# Replacements in a minibinder against a Rhodococcus transcriptional regulator

The binder covers a largely helical surface of the target, a transcriptional regulator from Rhodococcus, where leucines and phenylalanines lie among polar and charged side chains.

Target sequence: MSADSDLPRHPLLGLDDVVHQKTRLAILTLLGDGIEVDFSFLRSTLGLTDGNLGRHLEILATAGYIAVRKSYNGRRVLSWVRITESGRLALAAEANALRALLHPFTAPLTPGGEQHPD

Starting binder, 73 residues: QSFKSLIKEVSRDLGVDFSAFYELYQLVVDDDDDDDDDDDEVIALIIFARLYSKDPATTRYYWMQILRVRASQ

Modelled complex:
Amino acid sequence: MSADSDLPRHPLLGLDDVVHQKTRLAILTLLGDGIEVDFSFLRSTLGLTDGNLGRHLEILATAGYIAVRKSYNGRRVLSWVRITESGRLALAAEANALRALLHPFTAPLTPGGEQHPD
Amino acid sequence: QSFKSLIKEVSRDLGVDFSAFYELYQLVVDDDDDDDDDDDEVIALIIFARLYSKDPATTRYYWMQILRVRASQ
């Protein structure tokens, strides 16, 4: 019971599960230029519920991929979100893996862009 | 303007078939959210524009178009 498998690994094997989730990938993608945006911008842009967005932001913050800053205007609390350097590196790795994996299936090969008839 | 027409425009402009991307994207990217999000295709389009745009200005242009369509719903 000791045979190690040396099979070639798929490019997405070993990817960061925190980033390899559709919602968290989209959040980091929107922040990827280093802009700081508030919670409402992310929620409305991505079409998420407050609870769902909040859960994903907590996961990203715990992983160190975003920073959340509070600002206060009287009684109103705004949460501001920015990607960290660690987050930018994780996003770039995921983006590169996706481009490499999907390139054979999304690249134009002929005028009209289809390789195989539907 | 609808999201369907925007998707066609983005695909044409970038030279990459969004439908092919989306089909594979759904297979390889984890989705552990509840279905009441219902914006999966829009989320995929946001990611698609970033992955295949030639420069950051093109990316921001398509993100602005996505936001404009969403605001008009």
């Amino acid at each position: 019971m000791s045979a190690d498998s040396d099979l070639p690994r798929h490019p997405l094997l070993g990817l960061d599960d925190v980033v390899h989730q559709k919602t968290r990938l989209a959040i980091l993608t929107l922040l990827g230029d280093g802009i700081e945006v508030d919670f409402s911008f992310l929620r409305s842009t991505l079409g998420l519920t407050d609870g769902n967005l909040g859960r994903h932001l907590e996961i990203l913050a715990t992983a160190g991929y975003i920073a959340v800053r509070k600002s206060y205007n009287g009684r109103r609390v705004l949460s501001w979100v920015r990607i960290t350097e660690s987050g930018r590196l994780a996003l770039a790795a995921e983006a590169n893996a996706l481009r490499a994996l999907l390139h054979p299936f999304t690249a134009p090969l002929t005028p009209g862009g289809e390789q195989h008839p539907d | 303007q609808s999201f369907k027409s925007l998707i066609k425009e983005v695909s044409r402009d970038l030279g990459v078939d969004f439908s092919a991307f989306y089909e594979l994207y759904q297979l390889v990217v984890d989705d552990d959210d509840d279905d009441d999000d219902d914006d999966d295709e829009v989320i995929a389009l946001i990611i698609f524009a970033r992955l295949y745009s030639k420069d950051p200005a093109t990316t921001r242009y398509y993100w602005m178009q996505i936001l404009r369509v969403r605001a008009s719903q």

All structures and binding outcomes here come from computation, not experiment. Each step is compared with the baseline, the best design so far, and its replacements are kept only if it scores higher. Replaced residues belong to the binder, and the residues they touch belong to the target.

## Step 1: D33S/D36Y/D40Q

Problem: D33 contacts target K22, T23, R55 and H56, D36 grazes T49, and D40 pairs with K22. What does D33S/D36Y/D40Q do?

Solution: The design scores level with the baseline. S33 and Y36 have no lasting partners and Q40 only brushes K22, so the lost salt bridges seem dispensable, or are offset by binder Y25 meeting K22.

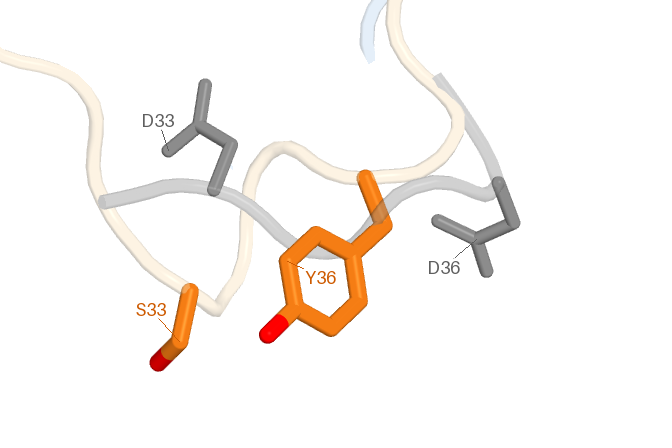
D33S and D36Y, with old side chains gray and new ones orange; target residues, blue in close-ups, are too distant to appear. Only one of the repeated predictions is pictured each time, with dashes for its possible hydrogen bonds; the description keeps to bonds found in a majority of the models.

## Step 2: G15S/V16A/D36A

Problem: G15 has no stable partner, V16 rests on target T106, and D36 grazes T49. How does G15S/V16A/D36A fare?

Solution: It scores below the baseline. S15 and A16 only skim the target, and A36 makes no lasting contact. Reduced packing or the loss of a flexible glycine may be responsible.

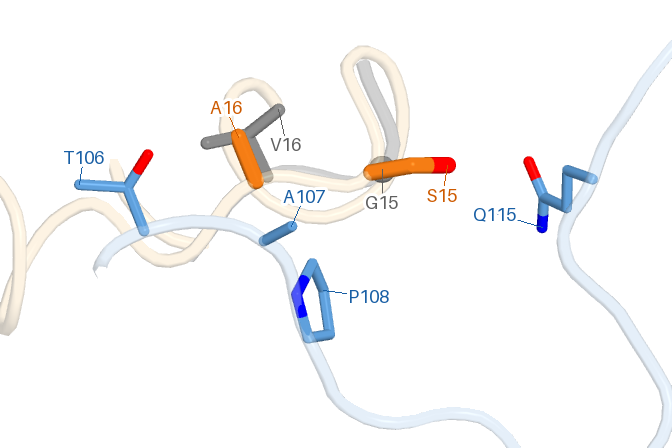
G15S and V16A beside target T106, A107, P108 and Q115.

## Step 3: L51F

Problem: L51 lies against target A95, L98 and R99, with a backbone hydrogen bond to R99. What follows from L51F?

Solution: Predicted stability is about the same. F51 covers the same residues without the hydrogen bond, suggesting that either hydrophobic side chain fits.

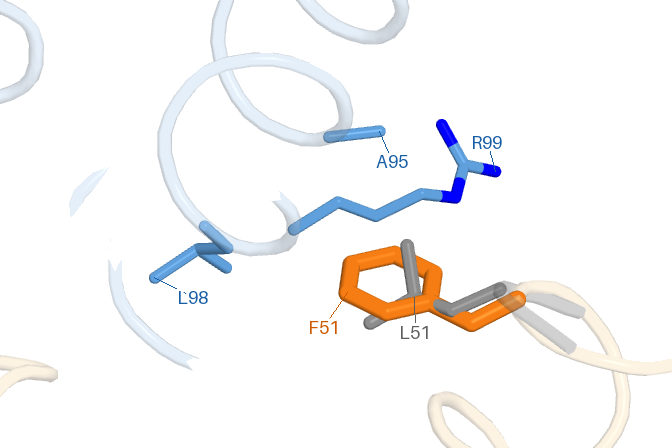
L51F beside target A95, L98 and R99.

## Step 4: L67R

Problem: L67, in helix 4, sits against target F41 and T45. What happens with L67R?

Solution: The replacement is predicted to stabilize the complex and enters the baseline. R67 keeps both contacts and hydrogen bonds to S44 and T45. Arginine probably suits this mixed patch because its long stem packs while its tip reaches polar groups.

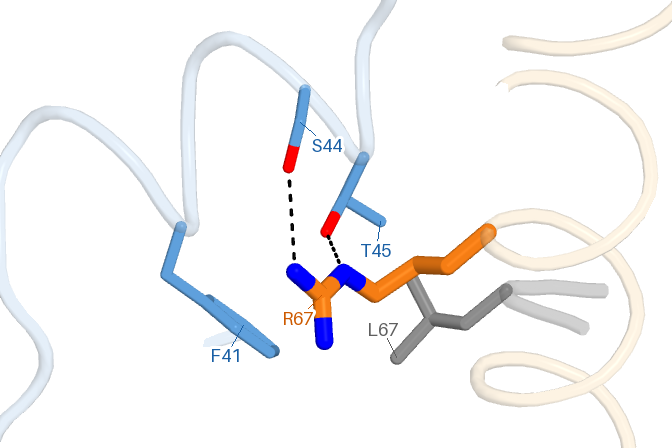
L67R beside target F41, S44 and T45.

## Step 5: D17P/Y52F/T59R

Problem: D17 touches target L109, Y52 grazes L102 and T106, and T59 has no steady partner. What does D17P/Y52F/T59R change?

Solution: This design scores above the baseline and replaces it. The binder shifts: P17 rests on T106, F52 packs against L102 and T106, and R59 forms a salt bridge with target D33. Closer nonpolar packing and charge pairing may both help, but no single replacement can be credited.

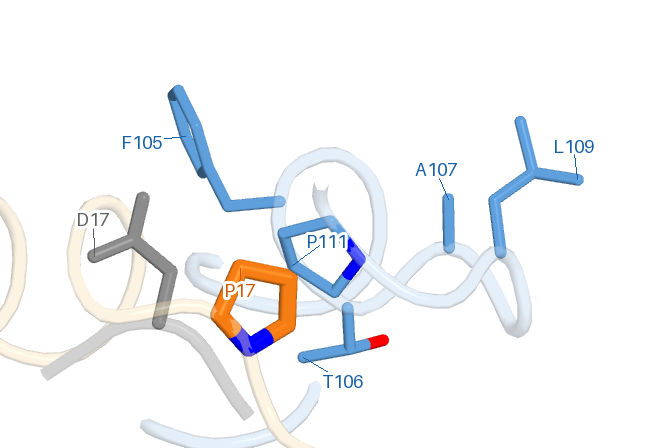
D17P beside target F105, T106, A107, L109 and P111.

## Step 6: S19N

Problem: S19, in helix 2, only brushes target F105. Does S19N matter?

Solution: The prediction hardly moves. N19 is just as peripheral, which probably explains the tie.

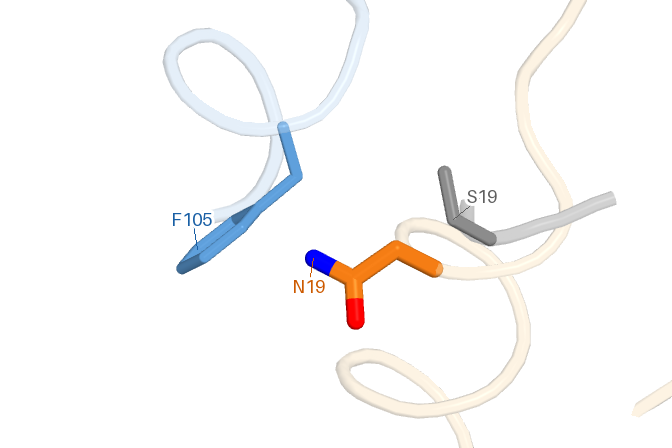
S19N beside target F105.

## Step 7: L27I

Problem: L27, also in helix 2, leans on target L101 and L102. How does L27I compare?

Solution: It scores alongside the baseline. I27 retains only L101, apparently enough hydrophobic contact here.

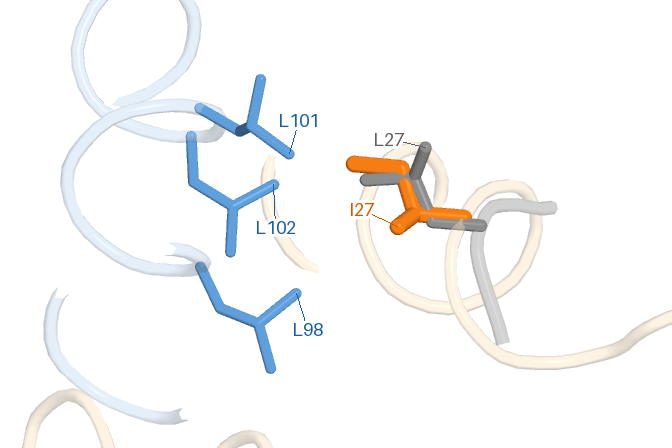
L27I beside target L98, L101 and L102.

## Step 8: R50N/R59K/R70K

Problem: R50 rests on target T29 near the like-charged R99, R59 pairs with target D33, and R70 hydrogen bonds to the backbone of S44 and T45. What comes of R50N/R59K/R70K?

Solution: The trio is predicted to destabilize the complex. N50 hydrogen bonds to T29 and K59 keeps the salt bridge, but K70 loses the backbone bonds, and binder I43 and I46 give up some packing. Lysine may be unable to match arginine's broad bonding tip, though the cause is not isolated.

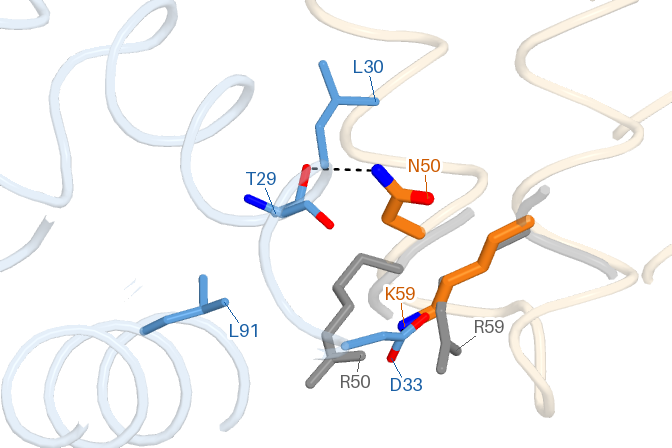
R50N and R59K beside target T29, L30, D33 and L91.

## Step 9: V29N/P56A/W63F

Problem: V29 grazes target K22, P56 touches target D33, and W63 spans T29, L30 and F41. Where does V29N/P56A/W63F land?

Solution: It lands below the baseline. N29 and A56 keep their predecessors' contacts, while F63 no longer reaches F41. The smaller ring is a plausible cause, as is the loss of proline's rigidity.

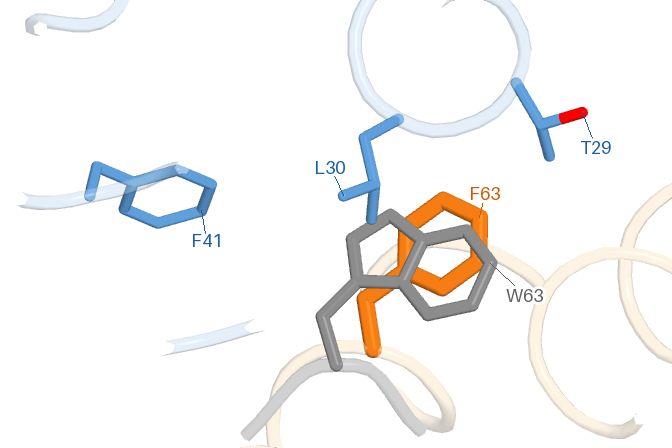
W63F beside target T29, L30 and F41.

## Step 10: R50M/P56F/R59K

Problem: R50 lies on target T29, while P56 and R59 both meet target D33. What is the effect of R50M/P56F/R59K?

Solution: A less stable complex is predicted. All three keep those partners and F56 adds I35, although binder W63 leaves T29. The contacts offer no clear explanation.

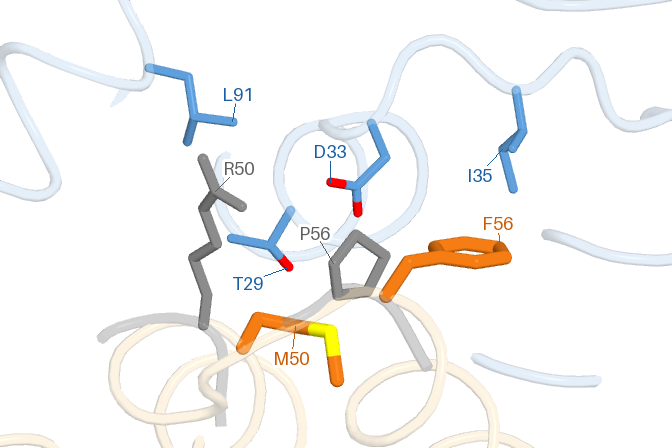
R50M and P56F beside target T29, D33, I35 and L91.

## Step 11: E23R

Problem: E23, in helix 2, lies against target F105. What does reversing its charge with E23R do?

Solution: The result is essentially a tie. R23 touches F105 and L102, so the side chain's stem probably matters more than its charge.

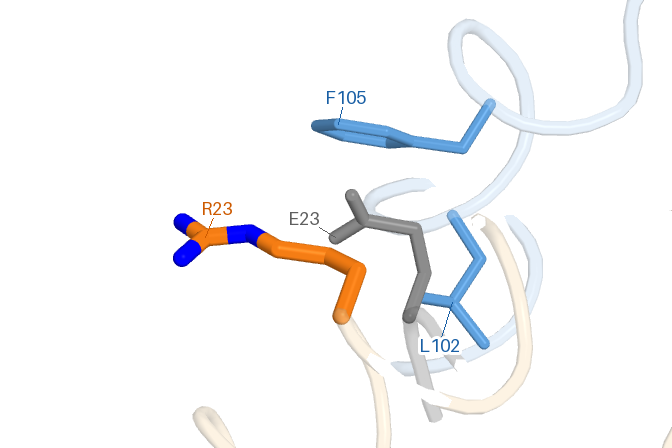
E23R beside target L102 and F105.

## Step 12: D33P/D35E/F52Y

Problem: Binder D33 now has no steady partner, D35 pairs with target K22, and F52 packs against L102 and T106. How does D33P/D35E/F52Y score?

Solution: It roughly matches the baseline. P33 and E35 hold no lasting contacts, and Y52 only grazes L102. This suggests that F52 alone does not explain the gain in step 5.

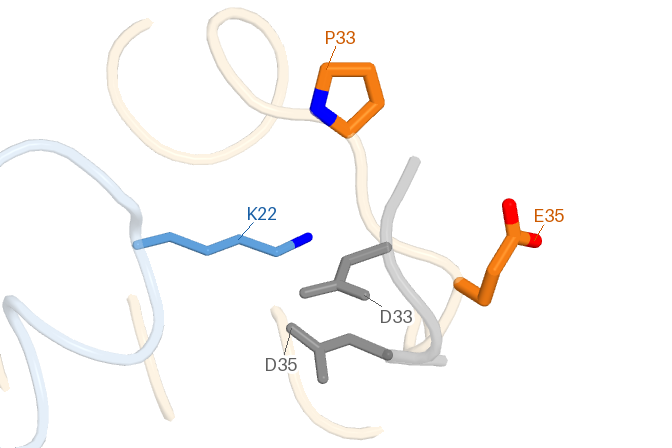
D35E and D33P, with target K22.

## Step 13: D39Q

Problem: D39, in helix 3, skims target L46 and G47. Does D39Q make a difference?

Solution: Little change is predicted. Q39 also brushes L48, but probably stays too marginal for its charge to count.

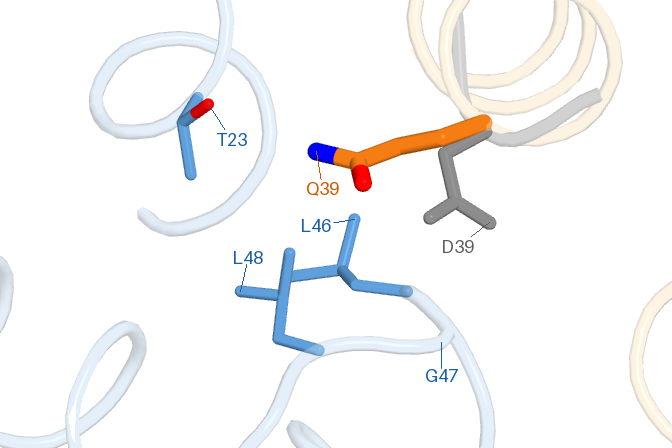
D39Q beside target T23, L46, G47 and L48.

## Step 14: S19E/D39Q/I46A

Problem: S19 and D39 graze the target, while I46 nestles against A26, T29 and L30. What results from S19E/D39Q/I46A?

Solution: The baseline scores above this design. E19 stays peripheral and Q39 hydrogen bonds to the backbone of G47, but A46 only brushes T29, and binder W63 loses T29 and F41. Since D39Q alone is neutral, lost hydrophobic bulk at 46 is the likeliest cause.

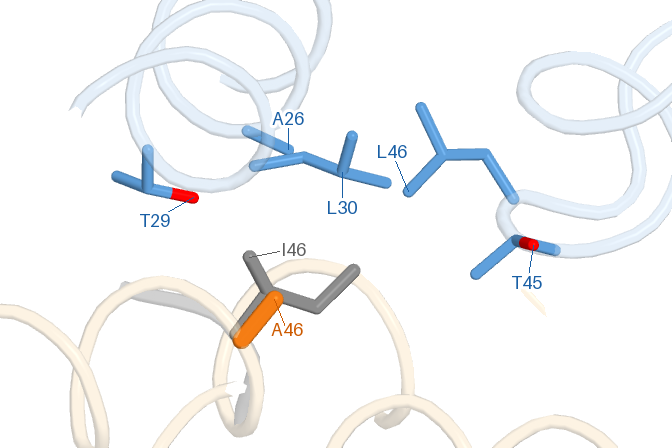
I46A beside target A26, T29, L30, T45 and L46.

## Step 15: R50Y

Problem: R50 packs against target T29, close to the positive R99. What does R50Y bring?

Solution: Predicted stability holds steady. Y50 keeps T29, adds L91 and removes the like-charge pairing, so arginine appears nonessential here.

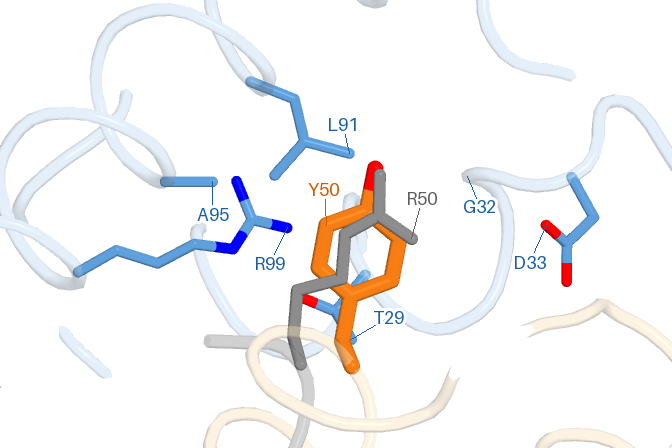
R50Y beside target T29, G32, D33, L91, A95 and R99.

## Step 16: E23L/D40W/I43Q

Problem: E23 touches target F105, D40 pairs with K22, and I43 rests on K22 and A26. How does E23L/D40W/I43Q perform?

Solution: These replacements are predicted to destabilize the complex. L23 loses F105, W40 trades the salt bridge for packing, and Q43 hydrogen bonds to K22 while keeping A26. A polar group at the nonpolar A26 may be costly, but any of the three could contribute.

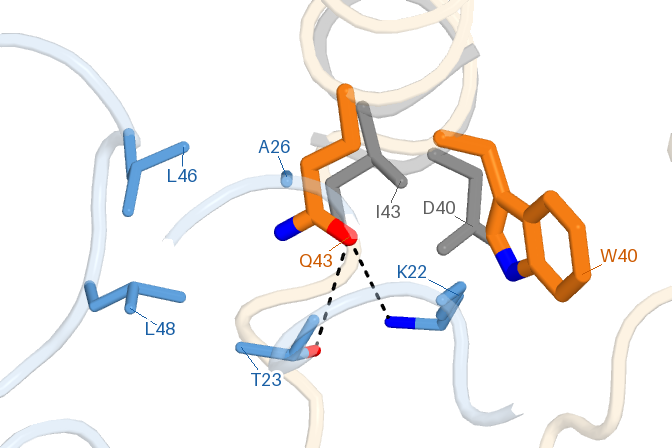
I43Q and D40W beside target K22, T23, A26, L46 and L48.

## Step 17: R12N

Problem: R12, in helix 1, makes no lasting target contact. What happens with R12N?

Solution: The design scores about even with the baseline, probably because N12 also stays out of the interface.

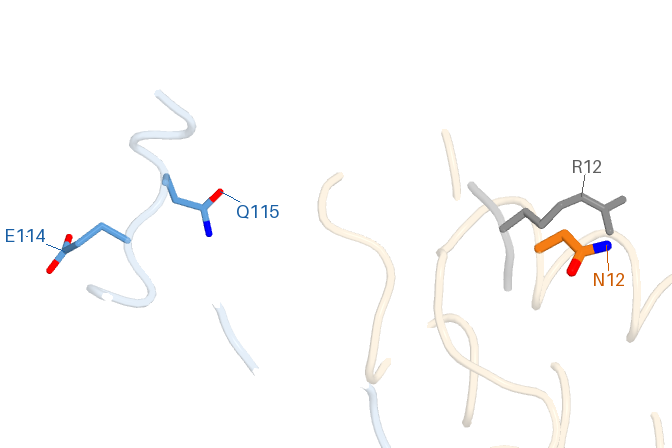
R12N with target E114 and Q115.

## Step 18: D35E

Problem: The loop residue D35 forms a salt bridge with target K22. What does D35E do alone?

Solution: No real change is predicted. E35 loses the bridge, as in step 12, suggesting that this pairing adds little.

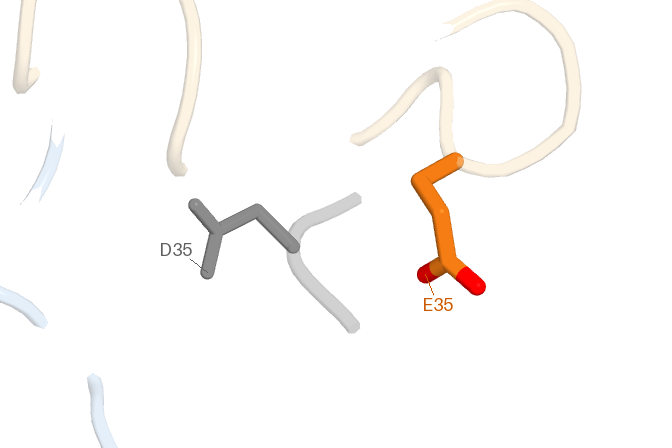
D35E, with no target residue near enough to draw.

## The final design

The best design comes from step 5 and carries D17P/Y52F/T59R/L67R. It scores far above the start, with a confidently predicted interface.

Final sequence: QSFKSLIKEVSRDLGVPFSAFYELYQLVVDDDDDDDDDDDEVIALIIFARLFSKDPATRRYYWMQIRRVRASQ

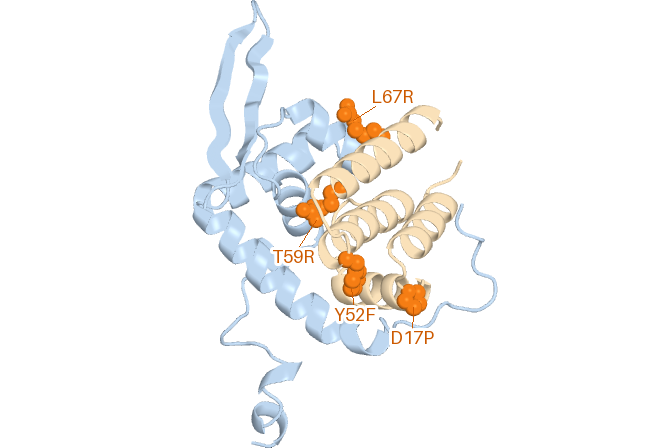
The final complex, with the target pale blue, the binder pale orange and the replaced side chains as orange spheres.

## What this target wants from a binder

The predictions favor a hydrophobic center with long polar side chains at its rim. Binder I43, I46 and W63 cover the patch formed by target A26, T29, L30 and F41. Binder L24, L27, L51 and F52 cover the helix bearing target L98, L101 and L102, with some latitude among nonpolar side chains.

At the rim, arginine at binder 67 is the only isolated gain, although its hydrogen bonds do not persist in the final model. Binder R70 bonds to the backbone of target S44 and T45, while R59, opposite target D33, and P17, on target T106, help only as part of a tested group.

The predictions argue against shrinking binder 46 or 63, making 43 polar, removing P56, or using lysine at 59 or 70, though each warning rests on combined replacements. The single replacements tried at binder 12, 19, 23, 35, 39 and 50 make little predicted difference.